# Fitting a minibinder to a lipoate--protein ligase

A phenylalanine on a strand, with a histidine and an isoleucine nearby, marks this site on the target, a lipoate--protein ligase from Chloroflexota. An 88-residue minibinder meets it with helices 1, 3 and 5. All structures and outcomes here are computed, not measured.

Target sequence: MQTKTGILNADYKVAGGKLLRVIVSLGAEDEHRIIRSISINGDFFMHPEEAIEALEQALTGVVFQEYDVEQAVDRFFAGDVEVIGAGPLDIVHVIMHAGETPNKS

Starting binder: SSIRDVIIAALKYVFENGEDADEEDFLKRYGPRAAGIFNLAKDVYEYLLDNGIDKDEVLDEFEALTSDDAVVDLFKELYDKYLEAKAQ

Predicted starting complex, target first:
Amino acid sequence: MQTKTGILNADYKVAGGKLLRVIVSLGAEDEHRIIRSISINGDFFMHPEEAIEALEQALTGVVFQEYDVEQAVDRFFAGDVEVIGAGPLDIVHVIMHAGETPNKS
Amino acid sequence: SSIRDVIIAALKYVFENGEDADEEDFLKRYGPRAAGIFNLAKDVYEYLLDNGIDKDEVLDEFEALTSDDAVVDLFKELYDKYLEAKAQ
Repeated sequence: MQTKTGILNADYKVAGGKLLRVIVSLGAEDEHRIIRSISINGDFFMHPEEAIEALEQALTGVVFQEYDVEQAVDRFFAGDVEVIGAGPLDIVHVIMHAGETPNKS
Repeated sequence: SSIRDVIIAALKYVFENGEDADEEDFLKRYGPRAAGIFNLAKDVYEYLLDNGIDKDEVLDEFEALTSDDAVVDLFKELYDKYLEAKAQ
């Protein structure tokens, strides 16, 4: 059983100096941590506009491990969605960075 | 507001205010989700200034486009040029 759940966050600087920020709520399920909810913000936008909410929903319930997160993000961006200001790999990196950094005030 | 409307509003706001453009002020009208568009619009303006491109002509081009897809495509083209210039 994962010993830590709760709200985690991270900042990540993409190429060009722009900032991504993630806030993720993790729950425990058996021996894994699961994304309960996630909010992704930063100096980027998506088209269609509702895509960011759909991405956040697609990540809900995903096992909080790099492989699972990367697969979910890659699957999402295989669809007809465009992101400007950041790329799919940047998004994976900021999410996983939150899990590597203990929740801090 | 459609993404076309928010992009055009951000460009107008940034072009009118230059260094005085304030993110918090813009987001008051357009919500926190517009932060990315606002900040990228500042970068587009920097590119236009650095290259002597007439901001009023660019804004006219954006306003002539009626679809979200077309506006997003033009914005991306300009932003990609900004990134290209920064990489040098």

Each mutant is made from the current lead, initially the starting binder, and compared with it. Mutations carry forward only when their mutant becomes the lead. Residues belong to the binder unless marked as the target's.

## The charged flanks and target F45

Problem: On helix 3, D43 forms a salt bridge with target K18, while D73 on helix 5 sits near the like-charged target E82. What does D43Q+D73R do?

Solution: It ranks lower. The complex cannot be modelled reliably, so contacts offer no explanation.

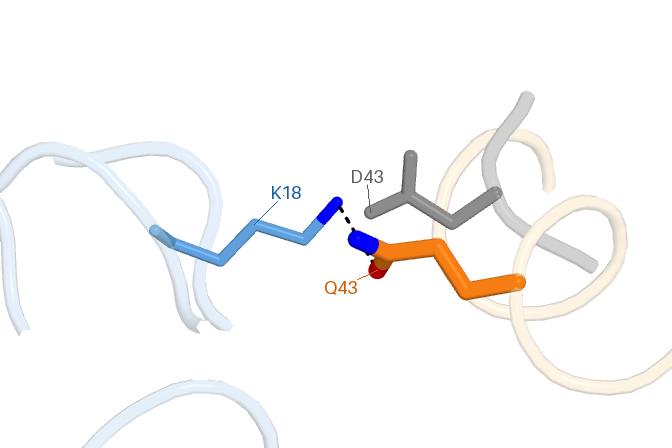
D43Q beside target K18, with the old side chain gray, the new one orange and the target blue. Each close-up shows one of several predicted models, with close polar atoms joined by dashes; the text counts only contacts that most of the models share.

Problem: I3 on helix 1 rests against target F45 and H47, and G36 on helix 3 grazes target G42, D43 and F44. How does I3T+G36Q fare?

Solution: Predicted affinity rises sharply, making this the current lead. T3 keeps both contacts, and Q36 lies along target D43, F44 and F45, plausibly filling space that glycine left empty. Other contacts shift too, so neither mutation earns sole credit.

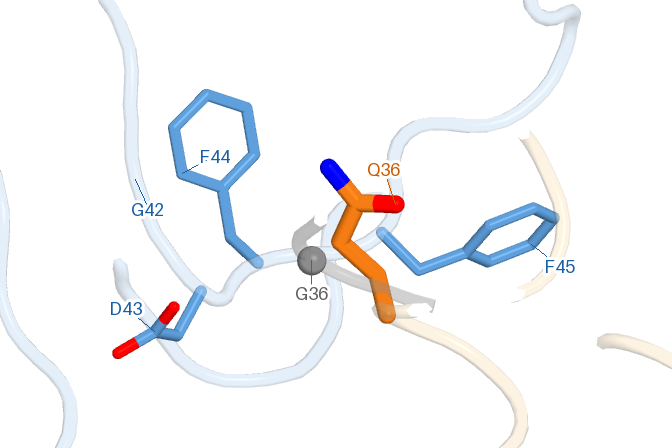
G36Q with target G42, D43, F44 and F45.

Problem: I37 on helix 3 touches target F45, and F75 on helix 5 touches target I84. What follows from I37L+F75A?

Solution: Computed binding goes down steeply. L37 still meets target F45, but Q36 and V72 lose it, and A75 hardly reaches target I84. Removing the ring may leave a hydrophobic gap.

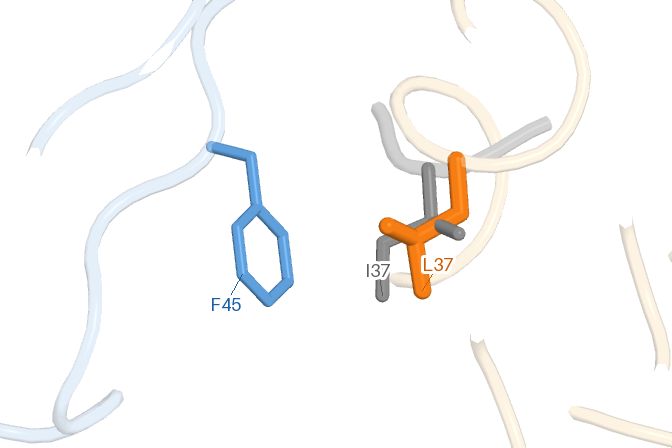
I37L beside target F45.

Problem: I37 contacts target F45, D73 lies near target E82, and L83 on helix 5 skims target A15 and G16. What about I37P+D73A+L83V?

Solution: This mutant ranks higher and becomes the current lead. P37 stays against target F45, V83 settles onto target A15, and A73 has no lasting contact. Reduced charge repulsion and a closer fit may both contribute.

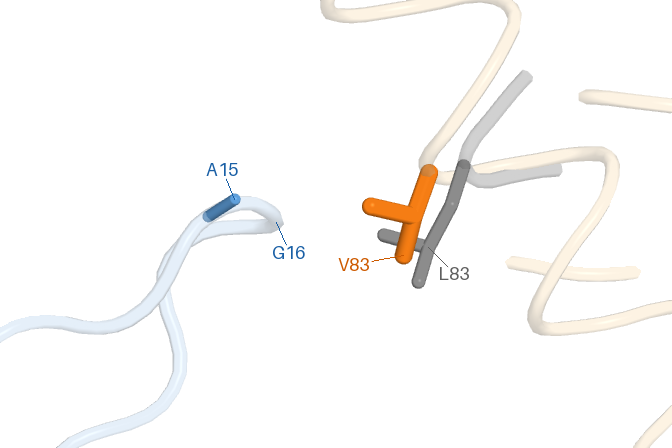
L83V with target A15 and G16.

## Polar contacts along helices 3 and 5

Problem: R33 pairs with target E49, and D69 hydrogen-bonds to target H47. K76 bonds to the backbone of target V83 and touches target I84, while Y82 brushes target G16. How does R33K+D69S+K76Y+Y82S rank?

Solution: Far lower, with no dependable binding geometry. Disturbing three polar links at once may be the cause.

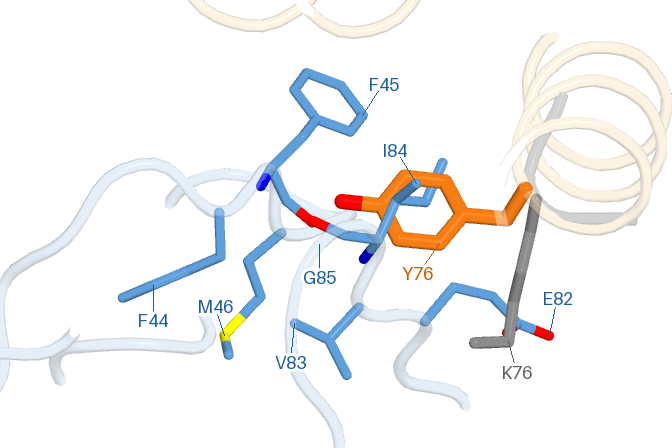
K76Y laid onto the earlier design's pose, near target F45, E82, V83 and I84.

Problem: R33 pairs with target E49, Q36 lines target D43 through F45, F75 meets target I84, and Y82 grazes target G16. What does R33K+Q36Y+F75N+Y82F do?

Solution: It is expected to hurt badly, and the binder's placement becomes uncertain. Tyrosine could crowd the target, and asparagine may suit the greasy target I84 poorly.

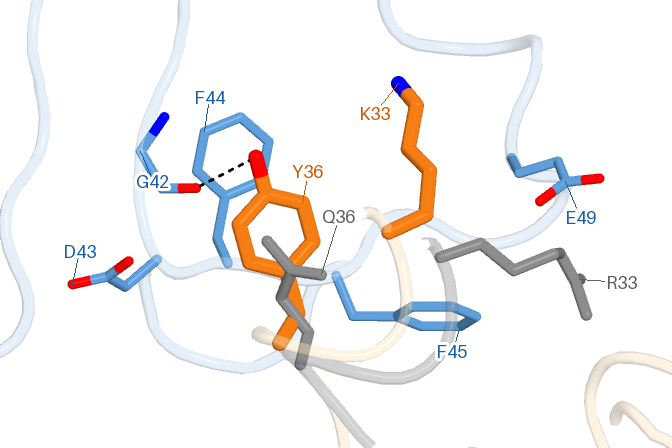
Q36Y and R33K with target G42 through F45 and E49.

## Helix 1 and the end of helix 5

Problem: T3 touches target F45, and V83 touches target A15. What happens when T3I+V83L restores their starting residues?

Solution: Predicted affinity falls. I3 still meets target F45, where V72 replaces I7 as a contact, but L83 only skims target A15 and G16. The smaller residues may seat the helices better.

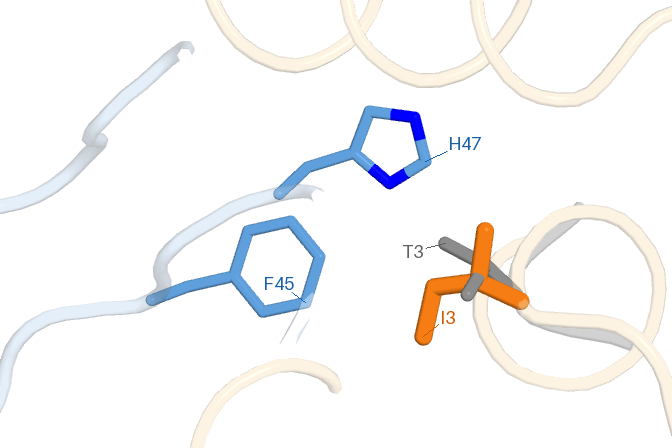
T3I with target F45 and H47.

Problem: T3 and I7 lean on target F45, R33 pairs with target E49, and V83 meets target A15. How does T3F+I7L+R33G+V83L compare?

Solution: It ranks much lower, and no trustworthy complex emerges. Added bulk and a deleted salt bridge are both possible causes.

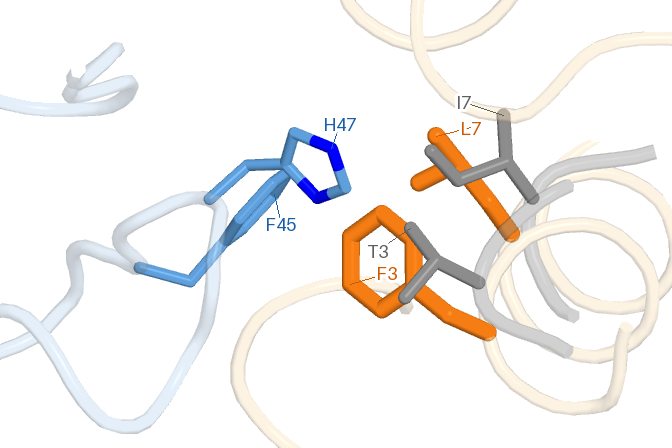
T3F and I7L with target F45 and H47.

## Around target H47, I84 and K18

Problem: D68 touches target H47, D69 hydrogen-bonds to it, and Y79 covers target K18, I84 and G85. What comes of D68K+D69E+Y79W?

Solution: Computed binding drops a long way. K68 and W79 keep their partners, but E69 loses the hydrogen bond, suggesting that the acid's length matters.

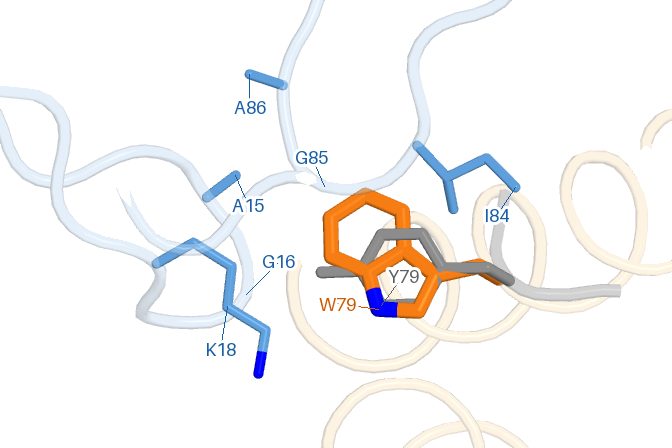
Y79W near target K18, I84 and G85.

Problem: L40 on helix 3 spans target F45 and I84, F75 meets target I84, and Y79 covers target K18, I84 and G85. What about L40V+F75M+Y79K?

Solution: Predicted affinity falls heavily, leaving no reliable pose. The hydrophobic cluster probably thins, and K79 could repel target K18.

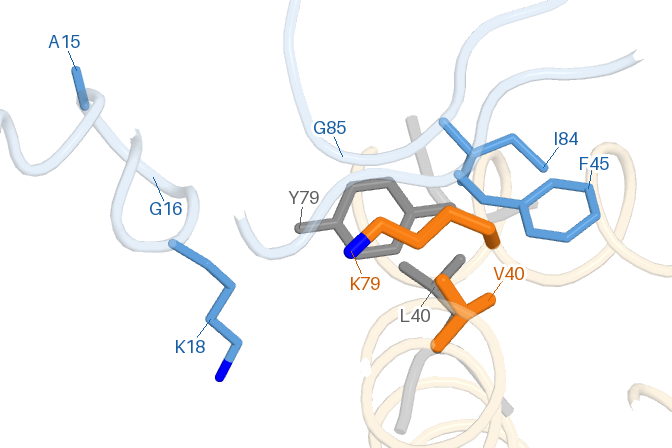
Y79K and L40V near target K18, F45, I84 and G85.

Problem: D43 pairs with target K18, whereas R29 (helix 2), A35 (helix 3) and T66 (a loop) lack steady target contacts. How does R29K+A35R+D43N+T66E fare?

Solution: It is expected to help and becomes the current lead. N43 hydrogen-bonds to target K18, while the other three still lack steady contacts. A neutral amide may sit better near the acidic target D43, though its effect is not isolated.

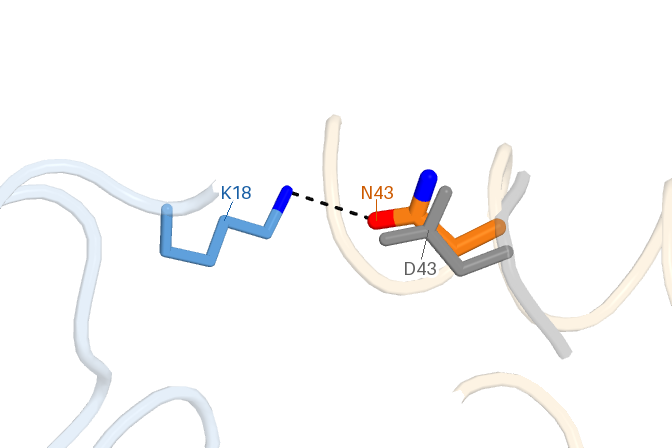
D43N beside target K18.

## The target's backbone and its neighbors

Problem: N39 brushes target K18, D69 bonds to target H47, and K76 holds the backbone of target V83 while touching target I84. What does N39Q+D69G+K76I do?

Solution: Computed binding goes down sharply, with no clear docking position. Neither glycine nor isoleucine can make side-chain hydrogen bonds, which may explain it.

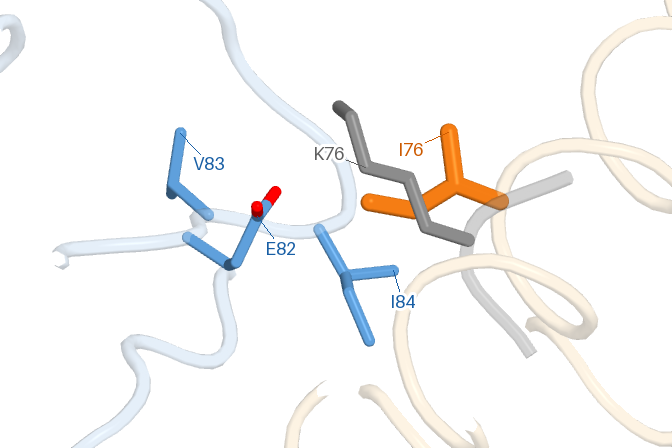
K76I with target E82, V83 and I84.

Problem: Q36 bonds to the backbone of target G42 and lines target D43 through F45. N43 bonds to target K18, E66 has no steady partner, and V83 meets target A15 and G16. Where does Q36N+N43S+E66D+V83L rank?

Solution: Lower. N36 adds a backbone bond to target F44 but loses target F45, S43 keeps its bond, and L83 loses target G16. The lost packing may outweigh the extra bond.

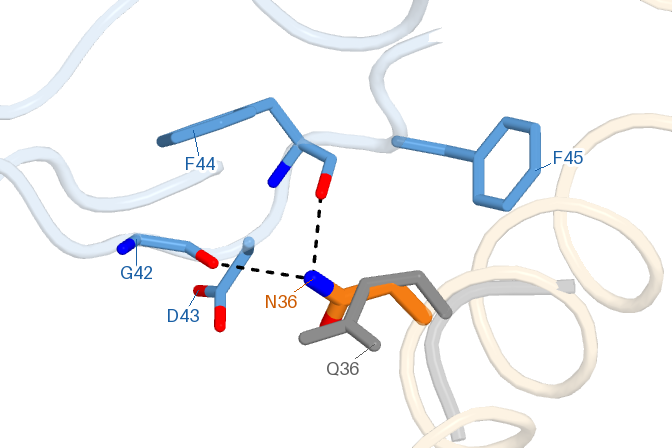
Q36N with target G42, D43, F44 and F45.

Problem: R33 pairs with target E49, and Y79 lies over target K18, I84 and G85. What follows from R33I+Y79L?

Solution: A large fall in predicted affinity. The modelled arrangement is uncertain, perhaps because a salt bridge and a broad ring disappear together.

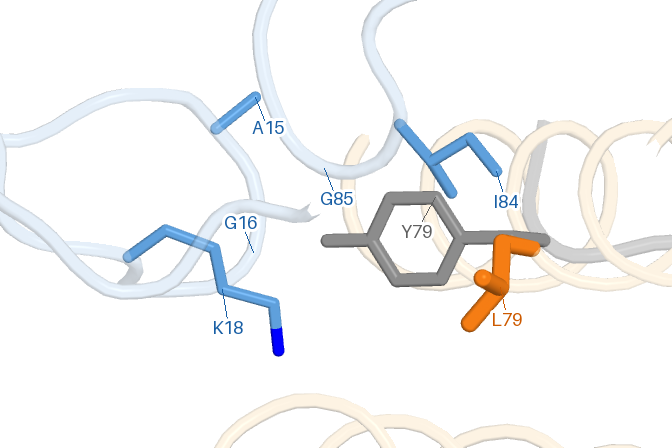
Y79L near target K18, I84 and G85.

## The middle of helix 3

Problem: L40 sits against target F45 and I84, and N43 bonds to target K18. How does L40M+N43Q compare?

Solution: It ranks far lower. M40 additionally reaches target K18 and F44, and Q43 keeps the bond, but Q36 loses its backbone bond and V83 leaves target A15. The longer side chains may nudge the binder out of position.

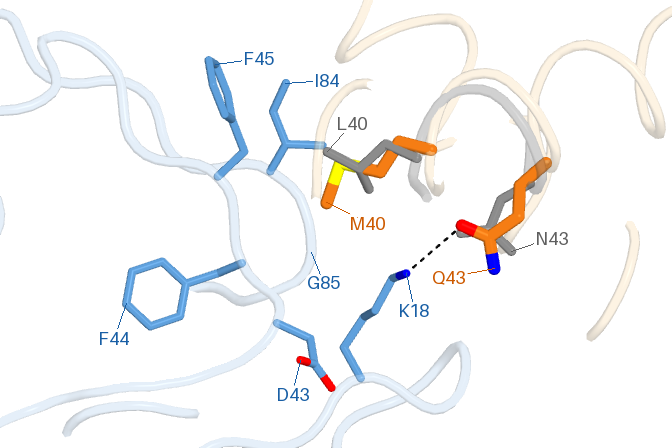
L40M and N43Q near target K18, F44, F45 and I84.

Problem: L40 and F75 share target I84, and L40 also touches target F45. What does L40F+F75Y do?

Solution: It is expected to hurt greatly and yields no convincing complex. An extra ring and hydroxyl may overfill this hydrophobic patch.

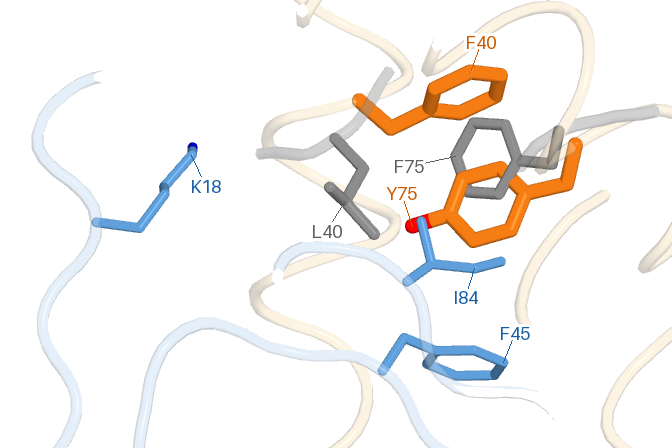
L40F and F75Y with target K18, F45 and I84.

Problem: Q36 runs along target G42 through F45, D69 bonds to target H47, and Y79 covers target K18, I84 and G85. What about Q36E+D69S+Y79D?

Solution: Computed binding plunges, and the pose is unresolved. Glutamate cannot donate glutamine's hydrogen bond and may repel target D43, while losing the ring probably costs packing.

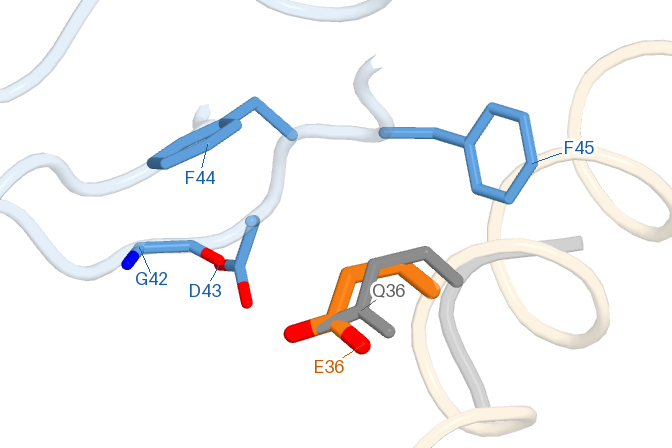
Q36E with target G42, D43, F44 and F45.

## The whole interface

The best design carries I3T+R29K+A35R+G36Q+I37P+D43N+T66E+D73A+L83V. It ranks far higher than the start, and its interface is predicted with confidence.

Final binder: SSTRDVIIAALKYVFENGEDADEEDFLKKYGPRARQPFNLAKNVYEYLLDNGIDKDEVLDEFEALESDDAVVALFKELYDKYVEAKAQ

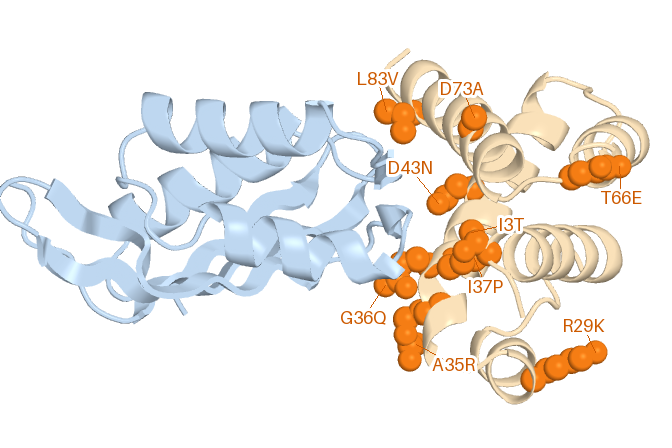
The final complex, with the target pale blue, the binder pale orange and side chains that differ from the start as orange spheres.

Because every mutant combines mutations, preferences at single positions are inferences. The predictions favor closely fitted cover for target F45 and I84: compact T3 and P37, leucine at 40, and aromatic F75 and Y79. Beside these, they favor Q36 for both packing and a backbone hydrogen bond, and the small V83 against target A15 and G16.

Around that core, they favor R33 paired with target E49, D69 bonded to target H47, K76 bonded to the backbone of target V83, N43 at target K18, and a small neutral residue at 73. They disfavor resizing L40, removing the rings at 75 and 79, and replacing R33, D69 or K76, even where the substitute looks chemically similar.